Nanobody designs against a Castellaniella DUF4224 domain

This site mixes greasy side chains with charged ones on a mostly helical surface. Leucine, phenylalanine, methionine and tryptophan lie among glutamates and arginines, so a binder has to cover nonpolar surface without stranding polar groups. The target is a DUF4224 domain-containing protein from Castellaniella, possibly one domain of it.

Target sequence: MPETGILLTRAQLEELTGTKQPARMADWLEQRHWVYEPATRRGEIPRVSRQHFEARMSGKSNTPRRNGPRLDFLTAR

Starting nanobody: QVQLVETGGGLVQAGGSLRLSCAASGNLSRILAMGWFRQAPGKQRELVAAILLTTTTVYADSVKGRFTISRDNTKGSVYLQMNSLKPEDTAVYYCAAISRDSLDFEYQYWGRGTQVTVSS

Predicted structure:
Amino acid sequence: MPETGILLTRAQLEELTGTKQPARMADWLEQRHWVYEPATRRGEIPRVSRQHFEARMSGKSNTPRRNGPRLDFLTAR
Amino acid sequence: QVQLVETGGGLVQAGGSLRLSCAASGNLSRILAMGWFRQAPGKQRELVAAILLTTTTVYADSVKGRFTISRDNTKGSVYLQMNSLKPEDTAVYYCAAISRDSLDFEYQYWGRGTQVTVSS
Repeated sequence: MPETGILLTRAQLEELTGTKQPARMADWLEQRHWVYEPATRRGEIPRVSRQHFEARMSGKSNTPRRNGPRLDFLTAR
Repeated sequence: QVQLVETGGGLVQAGGSLRLSCAASGNLSRILAMGWFRQAPGKQRELVAAILLTTTTVYADSVKGRFTISRDNTKGSVYLQMNSLKPEDTAVYYCAAISRDSLDFEYQYWGRGTQVTVSS
């Protein structure tokens, strides 16, 4: 079950970011200050935790502050 | 721009059911999530249920097993079937949506809300 894994699937990242290119996925995530692990090998997708994805998409007031970090979401770095 | 209009609220006895509808119009092609939030008097607005991307659904723990969110992609409508209602479900229910274009990545489109009141 792709949606039950620890990480988002490629299909989910494609839908979220609007691109199939891993480098462009990472750019999309970076521009929006998502927490993710960069790929370590060519062709790999960035690693986004499902828990972080669900928190960001659910509006739990986890939006990063512009003037400093907010650490009230679950697994912020 | 996206506009959201909720219908289906009302007064119902505990144990009863209601079905909320959210009609969406405008440019829906870039919407990444749609869902329902609720706010009871004196409380913060909280997520009830949402459809994230095409297939992922999430629910607040307090409504799991009782509420079901669904979407009609042809009409751009989202529905919340609420069964086994409890007085604690009393709140204004809001339909909301996130676009892929949001840099703040917050729900940016909101309906005006519909009142749900559950009598004991």

All structures here are computed, and every verdict on binding comes from a prediction, not a measurement. Numbering is sequential along each chain, with no antibody scheme. Edited positions always belong to the binder.

Design 1. The outcome of E to Q at position 106, in CDR3, is no real change in predicted binding. Neither side chain holds a steady contact with the target, so this charge probably matters little. The starting design remains the running best.

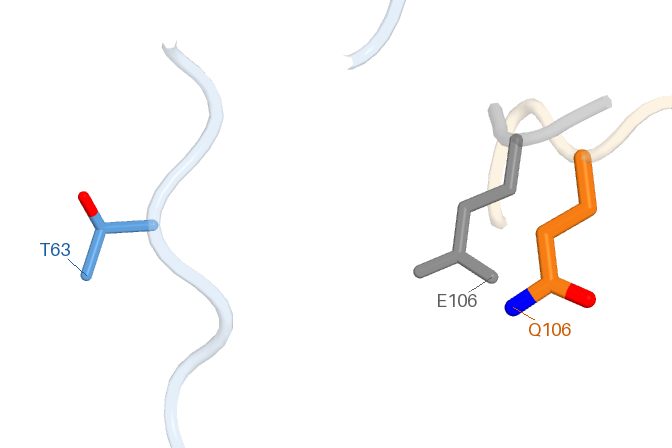
E to Q at position 106 near target T63, with the old side chain gray, the new one orange and the target blue. The close-ups each come from a single predicted structure, whose polar contacts are dashed; some don't hold up in repeat predictions, and the text doesn't count them.

Design 2. Against the running best, A to S at position 33, in CDR1, likely ties on predicted binding. Both small residues only graze target M57, whose nonpolar side chain offers a hydroxyl little. The edit is dropped.

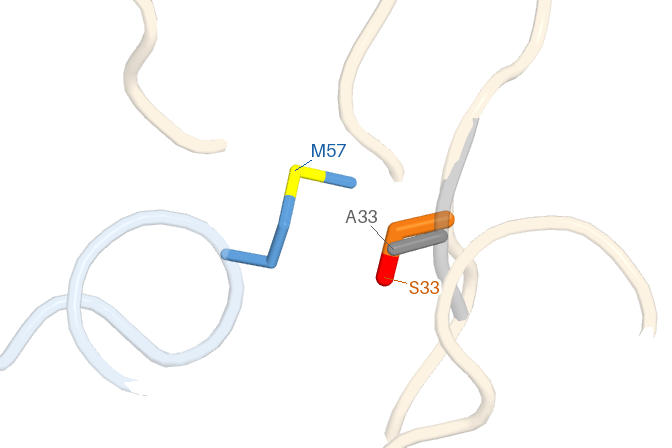
A to S at position 33, with target M57.

Design 3. The modeled complex suggests that F to Y at position 105, in CDR3, does not change binding. The F lies against target W28, W34, R56 and M57. The Y keeps only W28 and M57, and binder R100 also loses W28. A ring on those two residues may be enough, but F stays.

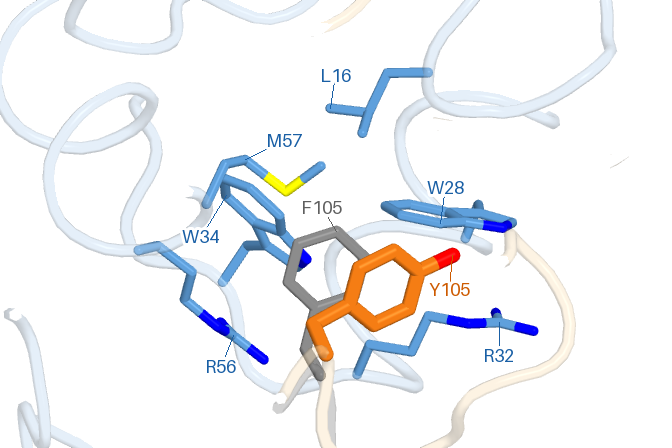
F to Y at position 105, with target W28, W34, R56 and M57.

Design 4. With L to R at position 52, in CDR2, predicted target engagement is reduced. The L rests on target F53, E54 and M57, whereas the R design yields no reliable pose. A long, charged side chain plausibly suits this largely nonpolar patch poorly, despite the nearby glutamate. L stays.

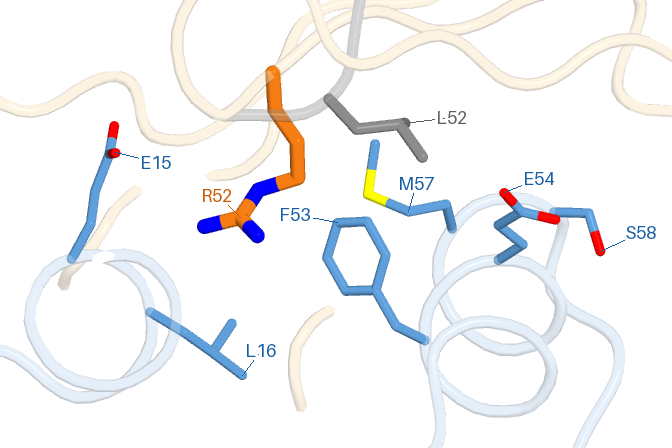
L to R at position 52, with target F53, E54 and M57.

Design 5. After D to G at position 104, in CDR3, the expected affinity is about the same. Both residues only brush target R56, so the acid does not appear to supply a useful salt bridge. D stays.

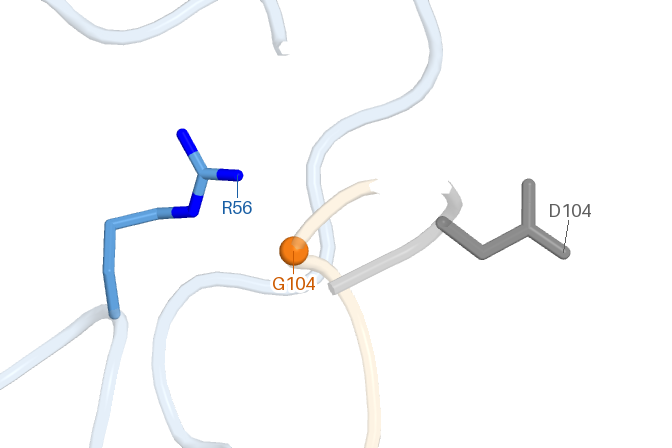
D to G at position 104, with target R56 and the old binder laid onto the new pose.

Design 6. The outcome of L to S at position 52 is essentially unchanged predicted binding. The S still touches target F53 and M57 but not E54. Binder L53 loses target Q12, L16 and F53, while binder T54 gains Q12 and binder T56 and V58 gain M57. The loop seems to compensate for a small neutral residue. L stays.

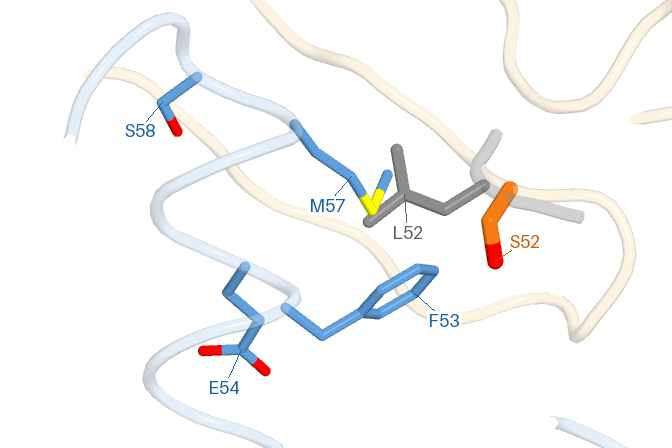
L to S at position 52, with target F53, E54 and M57.

Design 7. Against the running best, Y to N at position 107, in CDR3, likely loses on predicted binding. The Y hydrogen-bonds to the backbone of target M57, and with N no dependable pose emerges. N can donate a hydrogen bond too, but is probably too short to make this one. Y stays.

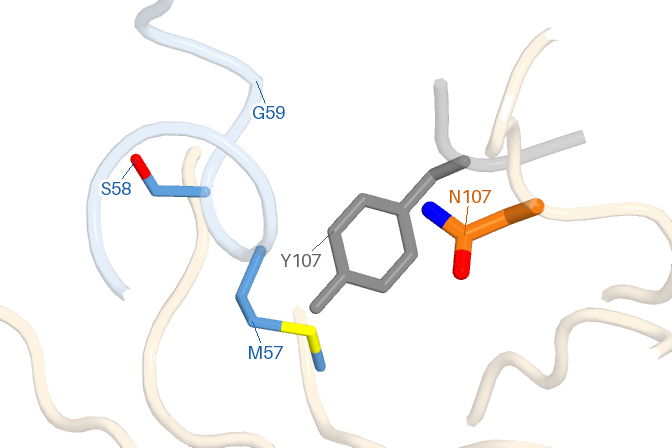
Y to N at position 107, with target M57, S58 and G59.

Design 8. The model suggests that R to P at position 100, in CDR3, leaves binding about level. The R hydrogen-bonds to the backbone of target E15 and L16 and leans on G18 and W28, while the P merely skims target R32. Binder F105 loses target R56, but binder R30 picks up the E15 backbone, perhaps offsetting the losses. R stays.

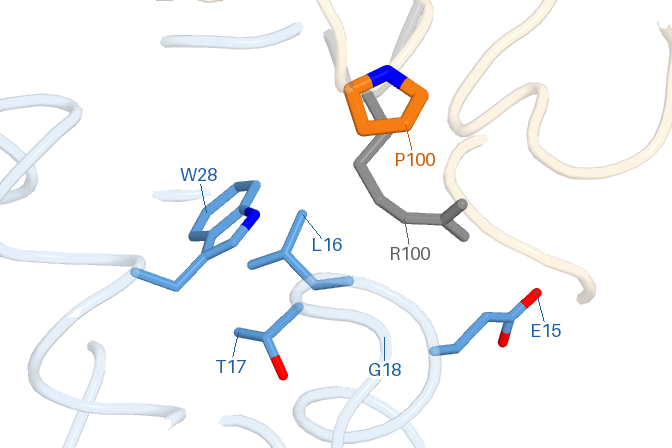
R to P at position 100, with target E15, L16, G18 and W28.

Design 9. With R to F at position 100, predicted engagement improves. The F gives up the same contacts and only grazes target R32, but the pose shifts. Binder framework residue F37 meets target S58, and binder L52 trades target E54 for E15 and L16, while binder L53 leaves Q12 and L16. Since P also removes the charge and only ties, the gain may come from this reseating. This design becomes the running best.

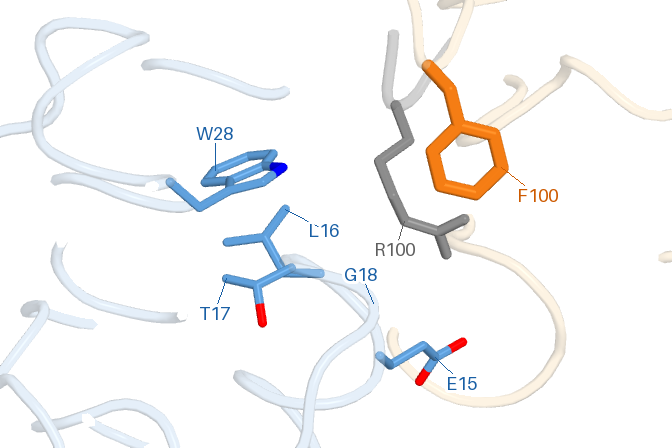
R to F at position 100, with target E15, L16, G18 and W28.

Design 10. After A to V at position 33, the predicted affinity is higher. A glancing touch on target M57 becomes real packing. The branched hydrocarbon probably fills space beside the methionine that neither A nor S reaches. The edit joins F100 in the running best.

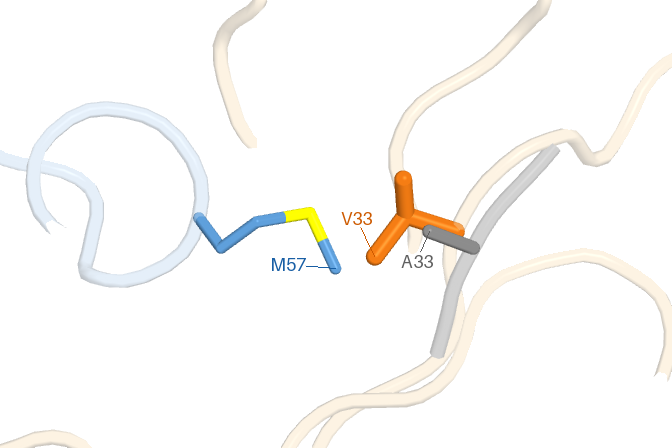
A to V at position 33, with target M57.

Design 11. The outcome of L to W at position 32, in CDR1, is a large loss of predicted binding. The L lightly touches target E15, L16 and W28. The W hydrogen-bonds to the L16 backbone and presses against L16, T17 and G18. These added contacts do not explain the loss, though the bulky ring may be hard to accommodate. L stays.

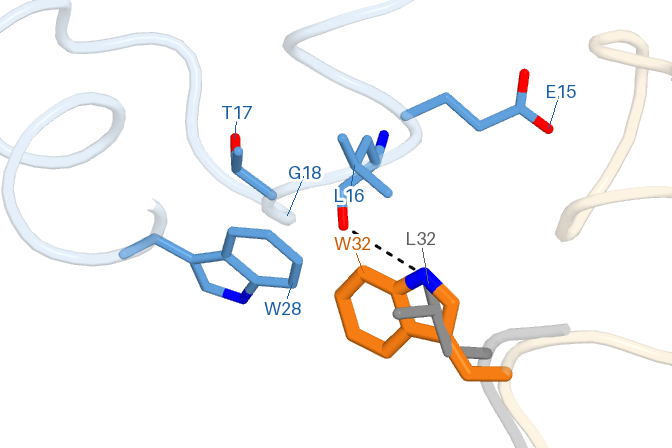
L to W at position 32, with target E15, L16, T17, G18 and W28.

Design 12. Against the running best, L to T at position 53, in CDR2, likely wins on predicted binding. Both residues hydrogen-bond through their backbone to target E15, and only L also packs against it. The contacts show no gain, but a smaller, polar neighbor may suit the carboxylate better. The running best now carries V33, T53 and F100.

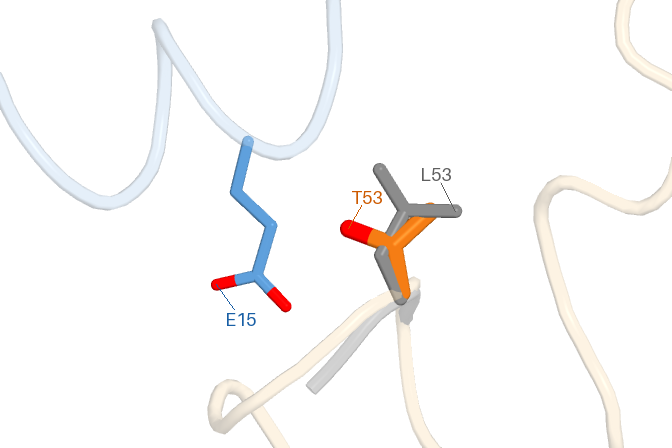
L to T at position 53, with target E15.

Design 13. The model suggests that R to S at position 30, in CDR1, makes no real difference to binding. Neither residue engages the target steadily, and binder L103 loses target Q31 at no evident cost. R stays.

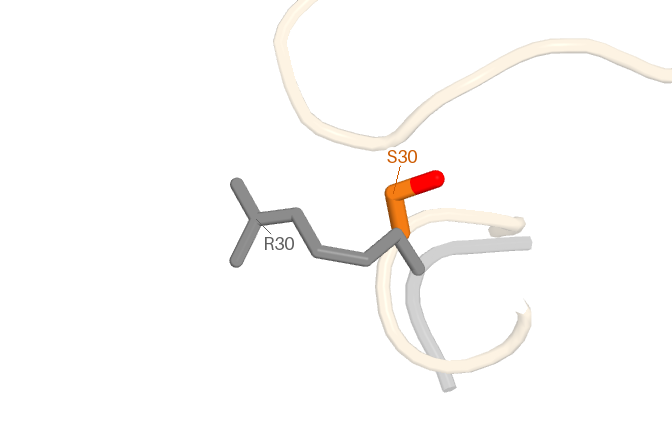
R to S at position 30, with no target residue close enough to draw.

Design 14. With T to G at position 55, in CDR2, predicted engagement falls sharply. The T hydrogen-bonds to target E15 through both backbone and side chain, and G keeps only the backbone bond. Binder L103 also loses target Q31 and R32, while binder T54 gains packing with E15 and binder S102 a backbone bond to target R32. The missing hydroxyl and a floppier loop are plausible causes. T stays.

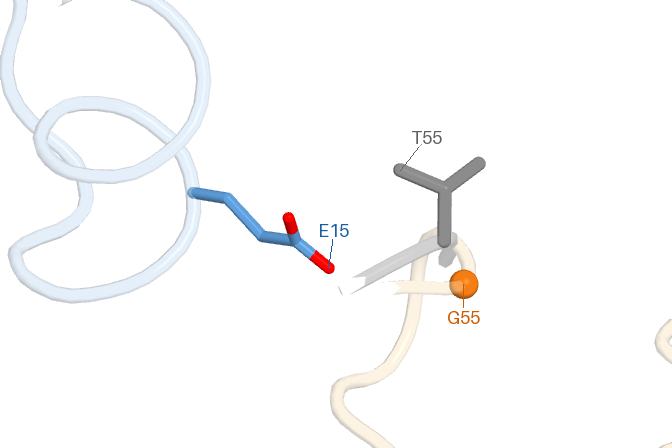
T to G at position 55, with target E15.

Design 15. After S to T at position 102, in CDR3, the expected affinity holds about steady. A faint contact with target R32 becomes a hydrogen bond from the binder's backbone, while binder L103 loses target Q31. The small exchange seems to even out, and S stays.

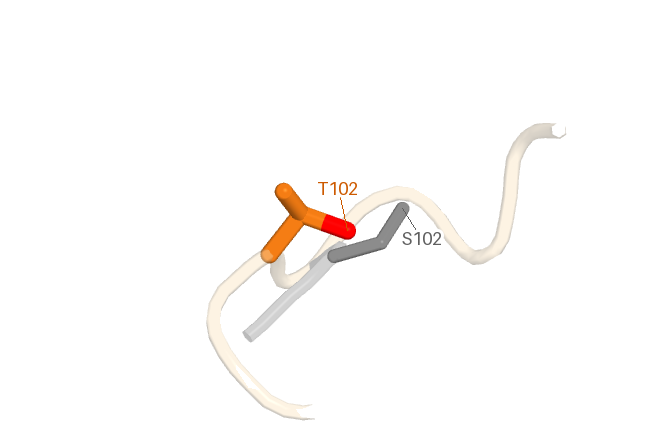
S to T at position 102, with no target residue close enough to draw.

Design 16. The outcome of L to R at position 32 is weaker predicted binding. The R replaces light contacts with hydrogen bonds to the backbone of target E15 and L16. However, binder F100 loses its backbone bond to target R32, and binder L103 loses target Q31. As with W, a larger residue reaching the target backbone may unsettle the fit. L stays.

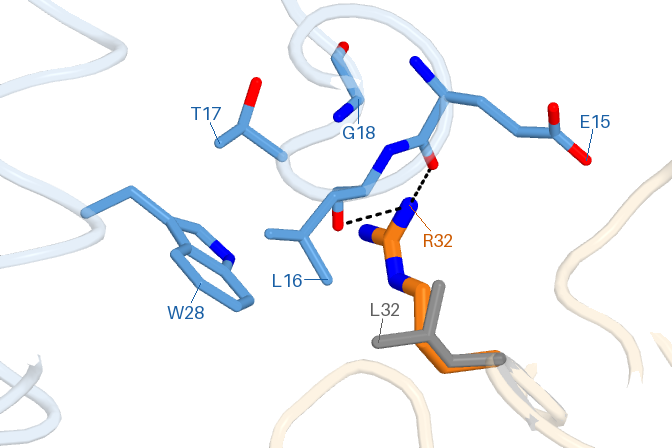
L to R at position 32, with target E15, L16 and W28.

Design 17. Against the running best, L to E at position 103, in CDR3, likely ties on predicted binding. The L nestles against target Q31 and R32, whereas E only brushes them and forms no salt bridge. Binder S102 gains a backbone bond to target R32, which may compensate. L stays.

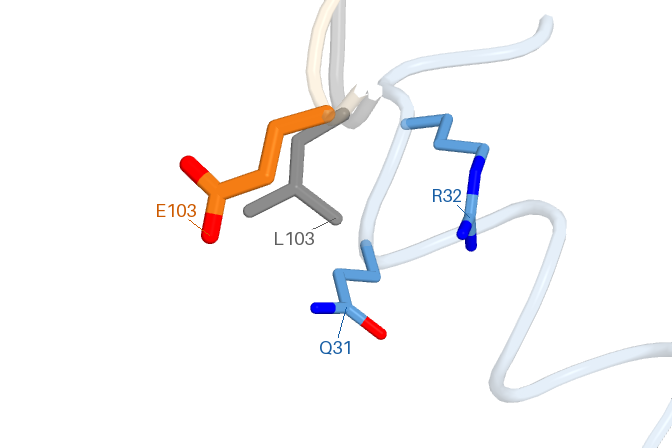
L to E at position 103, with target Q31 and R32.

Design 18. The model suggests that F to K at position 105 greatly loosens binding. The F now sits among target L16, W28, W34, R56 and M57. The K abandons all of them and lies against target R32, close to a like charge. Binder L52 also loses target M57, and binder L103 loses target Q31 and R32. Given the earlier tie with Y, lost aromatic packing plus repulsion is the likely cause. F stays.

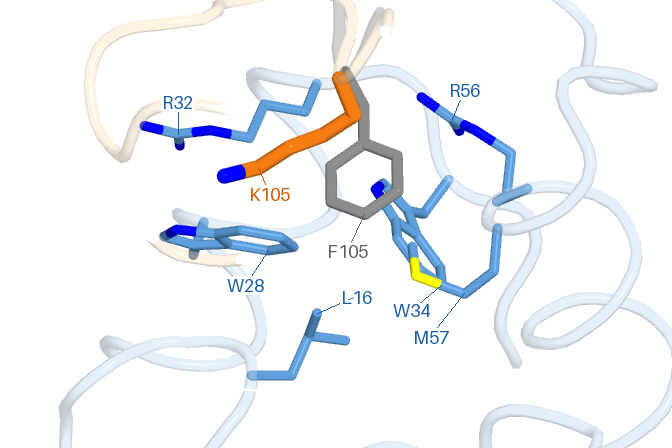
F to K at position 105, with target L16, W28, R32, W34, R56 and M57.

Design 19. With Y to W at position 107, predicted engagement is reduced. The W keeps the hydrogen bond to the backbone of target M57 but loses the packing that Y makes against M57 and G59. Binder L47 gains M57 and binder L103 loses target Q31. Ring shape apparently matters along with the bond. Y stays.

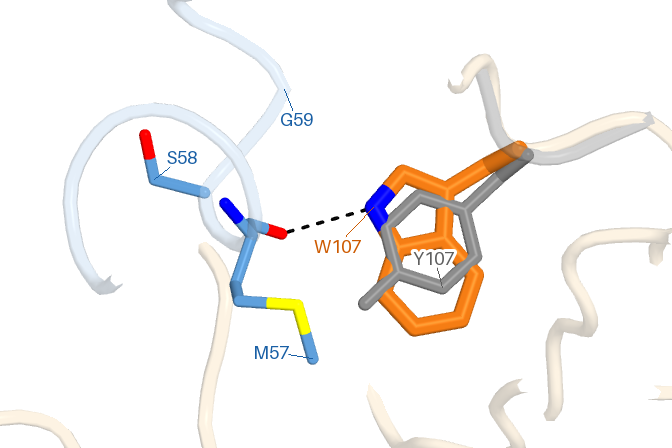
Y to W at position 107, with target M57, S58 and G59 and the old binder laid onto the new pose.

The best design overall is design 12, which carries R to F at position 100, A to V at position 33 and L to T at position 53. It is predicted to bind far better than the start, with moderate confidence in the modeled interface.

Final nanobody: QVQLVETGGGLVQAGGSLRLSCAASGNLSRILVMGWFRQAPGKQRELVAAILTTTTTVYADSVKGRFTISRDNTKGSVYLQMNSLKPEDTAVYYCAAISFDSLDFEYQYWGRGTQVTVSS

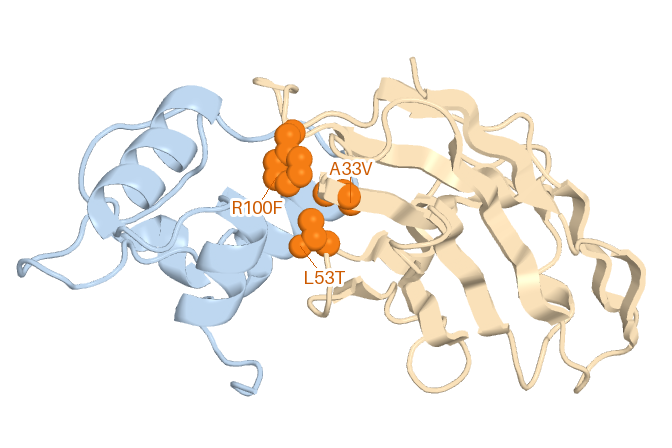
The whole final complex, with the target pale blue, the binder pale orange and the side chains that differ from the start as orange spheres.

For this target, the predictions favor nonpolar cover around M57 and neutral hydrogen-bond donors around E15. On the binder, position 105 wants an aromatic ring against target W28 and M57, position 33 a small branched hydrocarbon, and position 107 a tyrosine that both packs and bonds to the M57 backbone. Binder L52 and V58 cover target F53 and M57, while framework F37 and L47 meet target S58. Binder threonines 53 to 56 all hydrogen-bond to target E15, and the side chain at 55 looks especially important. F is favored at 100, apparently through the overall pose.

The predictions disfavor positive charge at binder positions 52 and 105, W or R at 32, G at 55, and N or W at 107. The edits tried at 30, 102, 103, 104 and 106 change little. An added hydrogen bond alone is a poor guide here, since both replacements at position 32 make one and are still predicted to bind worse.